The target was a DUF1273 family protein from Candidatus Faecivivens.

Target sequence: MPAPFDQSRKARSACFTGHRPRMLTNCRLDDLRLDLHIAIQEAVDAGYQYFYCGMAMGSDIIAGELVLALREQFPEIKLICVAPFDAQTDGWPEEWRQRYYRLRDAADEKVSLMPVRFSEGYLVRNRYMVDHSSLLIGVYNGTPWGGTAYTVRYARSQGLKIRLITPAAYRK

Starting nanobody binder, numbered sequentially along the chain: QVQLQESGGGLVQAGGSLRLSCAASGNTVSPDIMGWYRQAPGKEREFVAGIDDLIAFYADSVKGRFTISRDNAKNTVYLQMNSLKPEDTAVYYCAAYRFSDDSPYWGQGTQVTVSS

Co-folded model of the target and the binder:
């Protein structure tokens, strides 16, 4: 069961959303890491302390890894990993599975919303993170379709501040 | 797992209207996003309109002319197409997306032809 929501904490909390590796094949990952680093650093400088990560392959795991790296310099910031259910990594390539567990094991908090897989798990996980945050940092190519697009729309509907990073391959 | 059945396509004169319908069935869990794509001859499939539990959203080329709506009780999405233009001629595909599935489900497509 997830912990009760802390209203005072929400104001200092950010969450991540972003594209999975299939949508990132045409961009330089070093450029993405730099842009994410800048966005996370800006949030740290603005007083954000709690960073909610869904640990999805691609942008989420990269963002979580950057939070861990920054935590070495800014020990007050915390990584909160939120999984929809315990079996999130079933069927993943081994590289991403290893990065997932390394990230989760190093996190300051770990939340698994259910012990078993359920159809709405990813939706509920994404809403949970947005509901606990006042800032969304998203790696988003602008397409209106898909889970990242939905999470951006939901965050807007809930009044979050939005920081979007457009991967270099999709910039006009 | 999700099966999509489109209806409502046809031939119409420019300035006219059509209403497309798409019913989702199969799995008992409703799709998270439903919507429409279209593909004209020689062009790539392009997004037209979508709807989720928050809002309806549209491609710029159809804003103000097309309206998407959803009947959640029937798992059915509708596309009301007004002020049709010859450039709207395409095969229209219903699409559904579930967050648990990484790729969309597609219907068979329905032809819409707008004559001058």
């Amino acid at each position: 069961m997830p912990a009760p929501f802390d209203q005072s904490r929400k104001a200092r909390s950010a969450c991540f959303t972003g594209h999975r590796p299939r949508m990132l094949t045409n961009c330089r990952l070093d450029d993405l890491r730099l842009d994410l680093h800048i966005a996370i650093q800006e949030a740290v400088d603005a007083g954000y302390q709690y960073f909610y990560c869904g640990m999805a392959m691609g942008s989420d795991i990269i963002a979580g890894e950057l939070v861990l790296a920054l935590r070495e310099q800014f020990p007050e910031i915390k990584l909160i990993c939120v999984a929809p259910f315990d079996a999130q990594t079933d069927g993943w390539p081994e590289e991403w599975r290893q990065r997932y567990y390394r990230l989760r094991d190093a996190a300051d908090e770990k939340v698994s919303l259910m012990p078993v897989r359920f159809s709405e798990g990813y939706l509920v996980r994404n809403r949970y993170m947005v509901d606990h945050s006042s800032l969304l940092i998203g790696v988003y190519n602008g397409t209106p379709w898909g889970g990242t697009a939905y999470t951006v729309r939901y965050a807007r509907s809930q009044g979050l501040k939005i920081r979007l990073i457009t991967p270099a391959a999709y910039r006009k | 797992q999700v099966q999509l059945q489109e209806s409502g396509g046809g031939l119409v004169q420019a300035g006219g209207s059509l209403r497309l319908s798409c019913a989702a069935s199969g799995n008992t869990v409703s799709p998270d996003i439903m919507g429409w794509y279209r593909q004209a001859p020689g062009k790539e499939r392009e997004f037209v309109a979508g709807i989720d539990d928050l809002i309806a959203f549209y491609a710029d080329s159809v804003k103000g002319r097309f309206t998407i709506s959803r009947d959640n009780a029937k798992n059915t999405v509708y596309l009301q197409m007004n002020s049709l233009k010859p450039e709207d001629t395409a095969v229209y595909y219903c699409a559904a997306y579930r967050f648990s599935d990484d790729s969309p489900y597609w219907g068979q497509g329905t032809q819409v032809t707008v004559s001058s």

All structures and binding effects described here were predicted by computation, and none was measured.

## Variant 1: I33→V

The predicted effect of I33→V on binding was unfavorable relative to the starting design, which served as the first reference. In CDR1 of the binder, I33 had rested against target residues W145 and G146. Valine is only one carbon smaller, yet the variant could not be placed on the target with confidence, suggesting that this loop contact needed the reach of isoleucine.

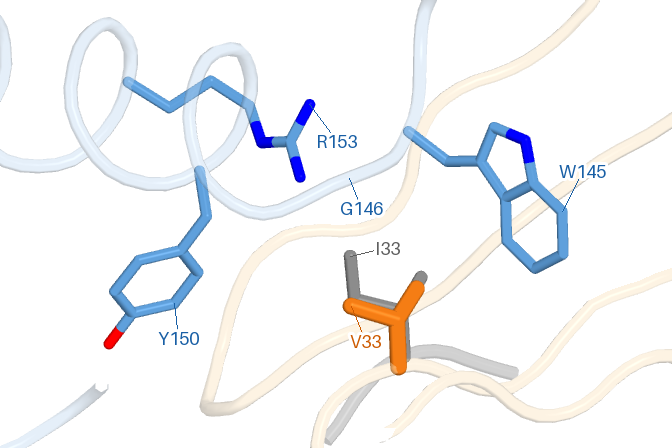
I33→V beside target W145, G146, Y150 and R153, with the old side chain in gray, the new one in orange and target residues in blue. In every panel, a dashed line is a polar contact in that particular model; some don't hold up in repeat predictions, and the text doesn't count them.

## Variant 2: D102→Q

Under the D102→Q variant, interaction with the target was predicted to be disfavored. The CDR3 aspartate had formed a salt bridge with target R20, and with glutamine no reliable binding arrangement emerged. A longer, neutral amide can hydrogen-bond to arginine but cannot offset its charge, which may explain the loss.

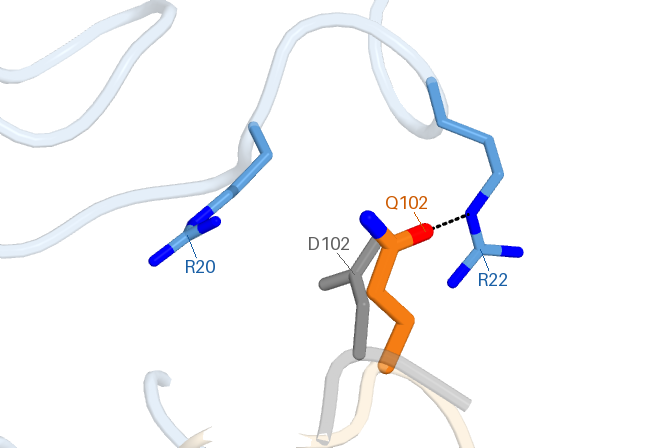
D102→Q with target R20 and R22.

## Variant 3: F99→Y

Introducing F99→Y into the binder lowered its predicted affinity. F99, in CDR3, had nestled against target Y122, L123, G147 and Y150, whereas the tyrosine variant had no dependable modelled orientation. The added hydroxyl may have been too bulky or too polar for this largely hydrophobic site.

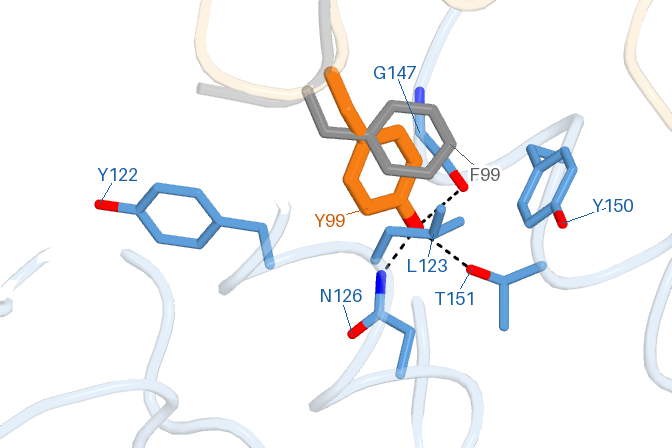
F99→Y among target Y122, L123, N126, G147, Y150 and T151.

## Variant 4: S100→A

In this binder, S100→A left predicted binding essentially unaltered. Serine and alanine at this CDR3 position both lay against target Y122, so the hydroxyl appeared dispensable. With no clear gain, the starting design remained the reference.

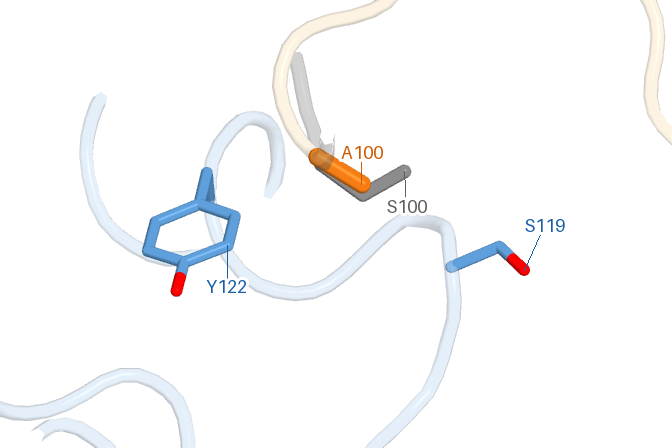
S100→A with target S119 and Y122.

## Variant 5: T28→S/F99→M/P104→D

The computed effect of T28→S/F99→M/P104→D on binding was strongly favorable, and this variant became the reference. Binder residue 28, in CDR1, made no persistent target contact in either form. In CDR3, M99 kept the phenylalanine's contacts with target Y122, L123 and Y150, though not with G147. Where P104 had only grazed target W145, D104 formed a hydrogen bond to it. Elsewhere, binder S100 lost contact with target Y122, and binder D102 lost its salt bridge to target R20.

A flexible methionine may have fitted the hydrophobic site more easily than a rigid ring, and aspartate offered an acceptor for the tryptophan's indole NH. Because the substitutions arrived together, none could be credited individually.

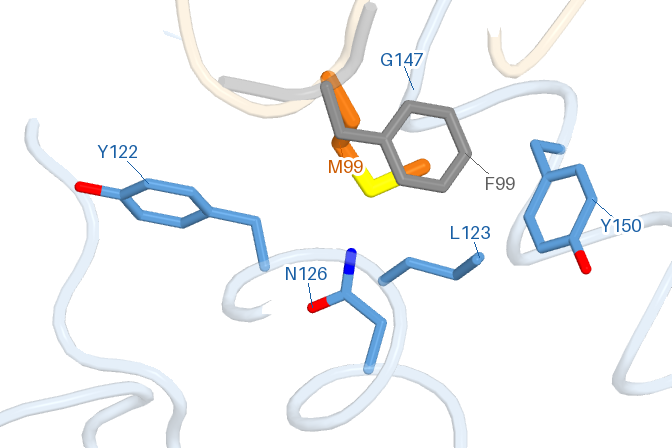
F99→M among target Y122, L123, N126, G147 and Y150.

## Variant 6: I33→V/F57→I/D104→I

Under the I33→V/F57→I/D104→I variant, the modelled interaction was strongly disfavored. In the reference, binder I33 had touched target W145 and G146, F57 in CDR2 had lain against target P144 and R153, and D104 had hydrogen-bonded to target W145. The variant yielded no trustworthy complex. It shortened one side chain, removed an aromatic face and eliminated a hydrogen-bond acceptor, all around the same target loop. I33→V had already been unfavorable alone, so the share of the other substitutions was unclear.

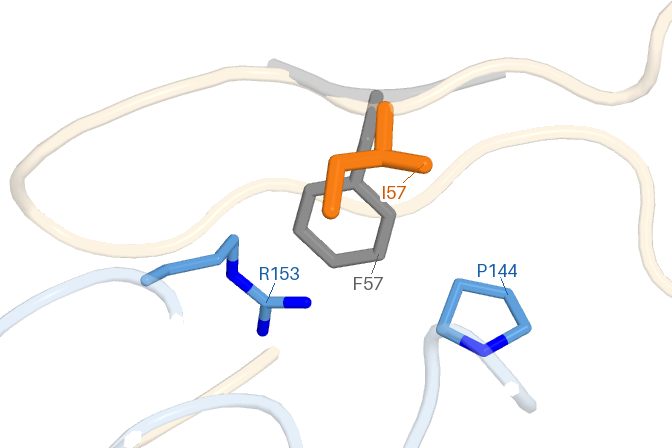
F57→I near target P144 and R153, with the variant superimposed on the earlier design's pose.

## Variant 7: I55→G

Introducing I55→G into the binder raised its predicted affinity, and the substitution was carried forward in a new reference. I55, in CDR2, had leaned on target R153, while glycine made no lasting contact. The gains appeared in CDR3, where M99 acquired a backbone hydrogen bond with target R20 and contact with target G147, and S100 returned to target Y122. Removing a branched side chain may have relaxed CDR2 and let the binder seat differently, although the local contacts did not explain the improvement.

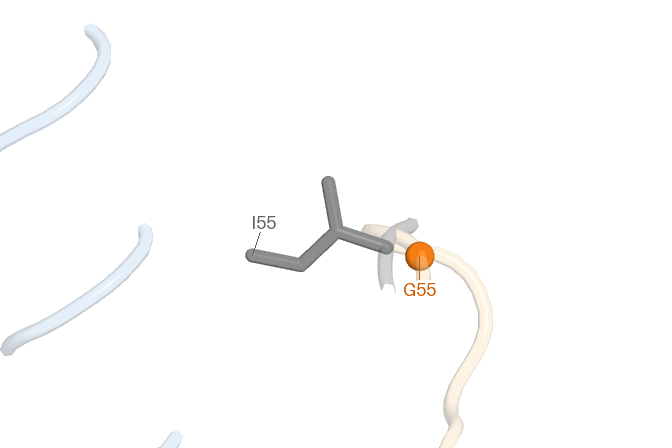
I55→G, with the old binder superimposed on the new pose and no target residue close enough to be drawn.

## Variant 8: D102→N

In this binder, D102→N reduced predicted binding. D102 of the current reference lay against target R20 and R22, forming both a salt bridge and a backbone hydrogen bond with R22. Asparagine merely brushed R20. The binder also lost the backbone hydrogen bond from M99 to R20 and a salt bridge between D104 and R22. Since asparagine nearly matches aspartate in shape, the negative charge was probably what held this stretch of CDR3 against the arginines.

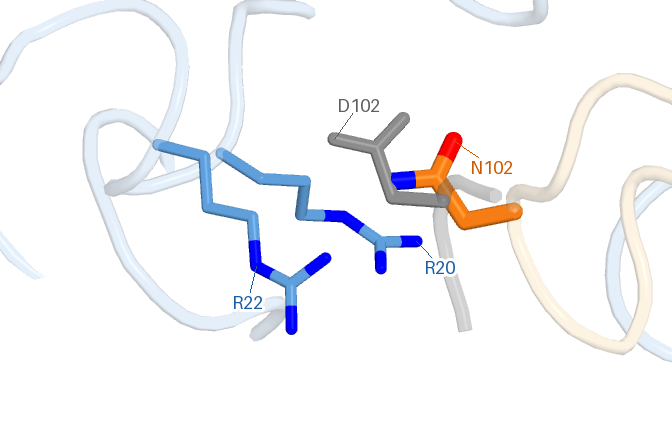
D102→N with target R20 and R22.

## Variant 9: I33→Y

The predicted effect of I33→Y on binding was strongly unfavorable. Tyrosine retained the isoleucine's contacts with target W145 and G146, extended to G147 and Y150, and hydrogen-bonded to the G146 backbone. However, binder Y97 lost its hydrogen bond to the target G147 backbone, and binder M99 lost contact with target Y150. The larger CDR1 ring seemed to compete with CDR3 for the same surface. Together with the valine result, this suggested a narrow size tolerance at position 33.

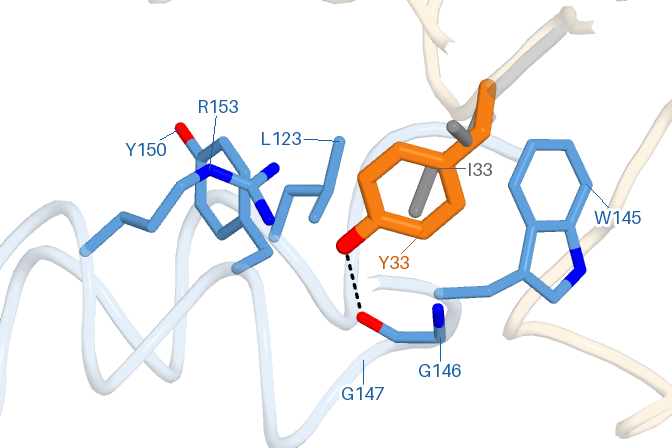
I33→Y among target L123, W145, G146, G147, Y150 and R153.

## Variant 10: D53→P/R98→S/M99→F

Under the D53→P/R98→S/M99→F variant, interaction with the target was predicted to be disfavored. In CDR2, proline still touched target Y150 but could not reproduce the hydrogen bond made by D53. Binder residue 98, in CDR3, had no consistent target contact before or after. F99 met target Y122, L123, G147 and Y150 as methionine had, but lacked the backbone hydrogen bond to target R20.

Binder D102 gained a salt bridge with R20, while Y97 lost its hydrogen bond to the target G147 backbone and S100 parted from target Y122. The lost hydrogen bonds offered a plausible explanation, though no single substitution could be held responsible.

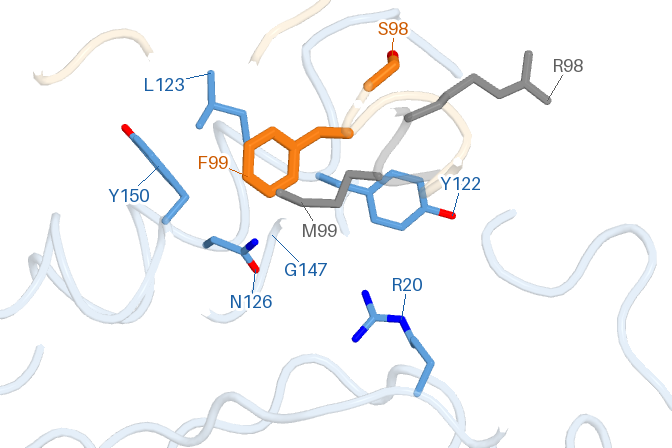
M99→F and R98→S with target R20, Y122, L123, N126, G147 and Y150.

## Variant 11: S100→D

Introducing S100→D into the binder kept its predicted affinity about the same, and serine was retained. Aspartate preserved the contact with target Y122 and added a salt bridge with target R117 and a backbone hydrogen bond with target R20. The cost of stripping water from the charged groups may have cancelled these gains. As with alanine, this CDR3 position appeared tolerant.

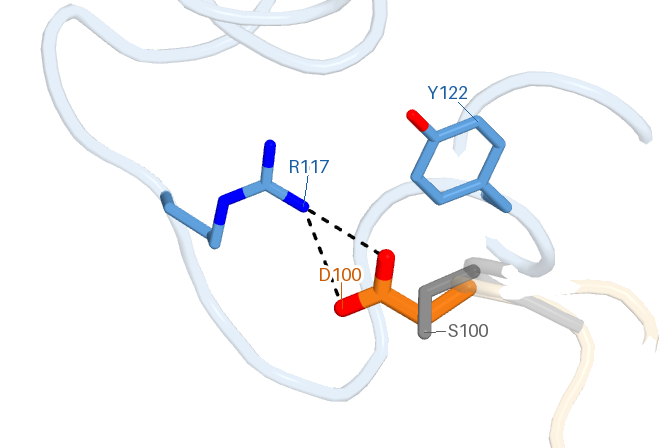
S100→D with target R117 and Y122.

## Variant 12: F57→Y

In this binder, F57→Y did not appreciably alter predicted binding, and the reference was unchanged. Both rings at this CDR2 position rested on target P144 and R153, and tyrosine added a hydrogen bond to R153. The shared aromatic face probably supplied the useful interaction, with the new bond doing little more than replacing one to water.

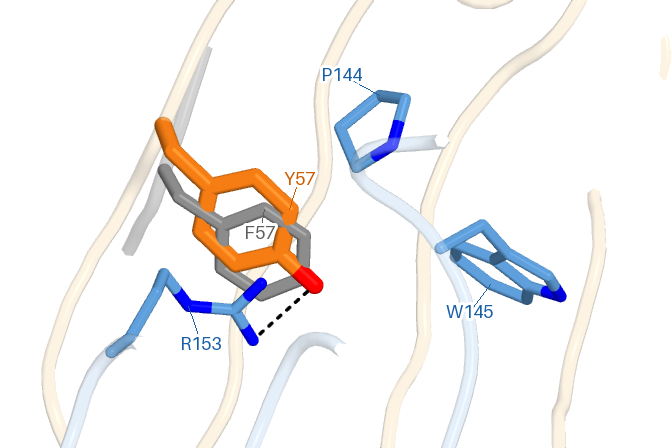
F57→Y with target P144, W145 and R153.

## Variant 13: L54→Q

The computed effect of L54→Q on binding was roughly neutral, so leucine was kept. L54, in CDR2, had lain against target Y150 and Y154. Glutamine maintained these contacts and added hydrogen bonding to the backbone of the same residues. The polar gain may have balanced the loss of hydrophobic surface against the tyrosine rings.

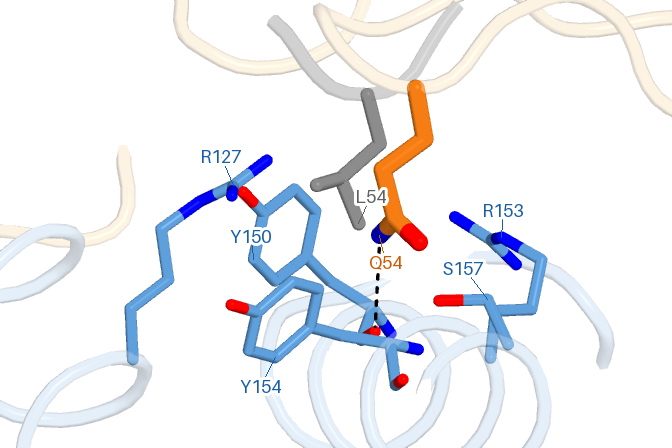
L54→Q among target R127, Y150, R153, Y154 and S157.

## Variant 14: A96→W

Under the A96→W variant, the modelled interaction was disfavored. Near the start of CDR3, alanine and tryptophan alike made only marginal contact with target W145, so the contacts did not account for the result. The bulky indole may instead have disturbed the binder's own loop.

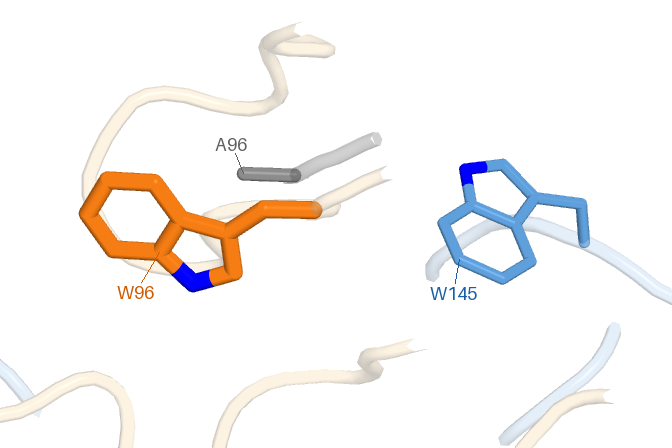
A96→W with target W145.

## Variant 15: D102→Q

Introducing D102→Q into the current reference lowered its predicted affinity, as it had in the starting design. Glutamine touched target R20 and hydrogen-bonded to it, but gave up the aspartate's interactions with target R22, including the salt bridge. Binder M99 lost its backbone hydrogen bond to R20 and its contact with target G147, and binder S100 left target Y122. As with asparagine, a neutral amide seemed unable to anchor CDR3 at this basic patch.

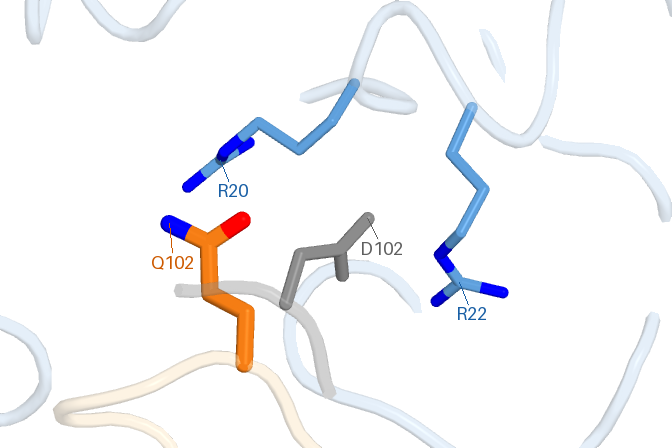
D102→Q beside target R20 and R22.

## Variant 16: G35→Y/M99→L/D104→I

In this binder, G35→Y/M99→L/D104→I sharply reduced predicted binding. In CDR1, G35 had scarcely reached target W145, whereas tyrosine pressed against it and hydrogen-bonded to the target G146 backbone. L99 kept contact with target Y122, L123 and G147, but lost Y150 and the backbone hydrogen bond to R20. I104 touched W145 without the aspartate's hydrogen bond to it or its salt bridge to target R22.

Binder I33 shifted from W145 and G146 to Y150, and framework residue Y37 lost contact with W145. The new tyrosine may have crowded out the tryptophan's existing partners, but its effect could not be separated from the losses in CDR3.

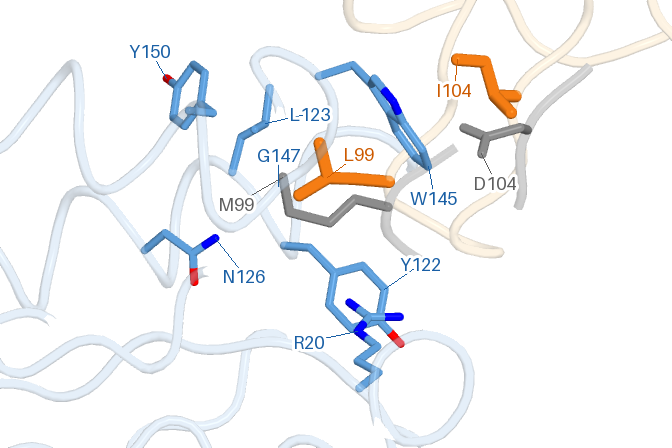
M99→L and D104→I with target R20, Y122, L123, N126, W145, G147 and Y150.

## The resulting design and the target's preferences

The best design was variant 7, carrying T28→S/I55→G/F99→M/P104→D. Its interface was modelled with confidence, and its predicted binding was far better than that of the starting design.

Final sequence: QVQLQESGGGLVQAGGSLRLSCAASGNSVSPDIMGWYRQAPGKEREFVAGIDDLGAFYADSVKGRFTISRDNAKNTVYLQMNSLKPEDTAVYYCAAYRMSDDSDYWGQGTQVTVSS

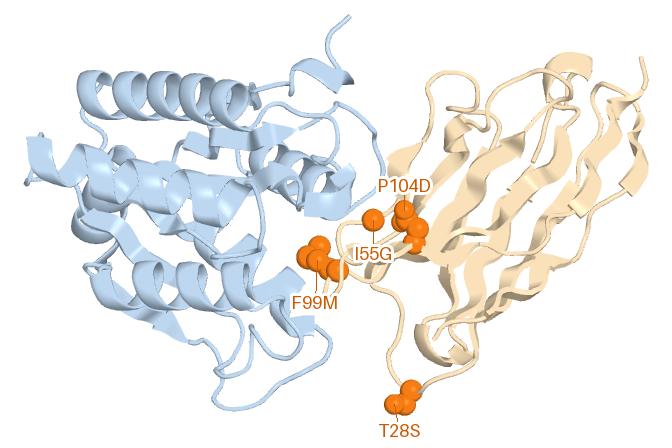
The whole final complex, with the target in pale blue, the binder in pale orange and side chains that differ from the start as orange spheres.

The predictions favored a close, largely hydrophobic fit around the target loop from P144 to G147. Binder I33, Y37, F47, A95 and Y97 surrounded W145, and Y97 also hydrogen-bonded to the G147 backbone. Isoleucine was preferred at position 33 over both a smaller and a larger residue. At position 99, the predictions favored a nonpolar side chain spanning target Y122, L123 and Y150. Methionine occupied it in the best design, although its advantage was never isolated.

Negative charge suited the target's arginines. The clearest case was aspartate at binder position 102, beside target R20 and R22. Binder D104 linked target R22 and W145, and binder D52 paired with target R153, though neither was changed alone. In CDR2, D53 hydrogen-bonded to target Y150, either phenylalanine or tyrosine served at 57, and glycine was preferred to isoleucine at 55. Positions 54 and 100 tolerated the substitutions tried, but extra polar contacts there brought no clear benefit.

The predictions argued against neutral amides at binder position 102, tyrosine at 99, and large aromatic residues at 33, 96 and possibly 35. Above all, they disfavored new contacts gained at the expense of the existing fit around target W145 and the anchoring of CDR3 at target R20 and R22.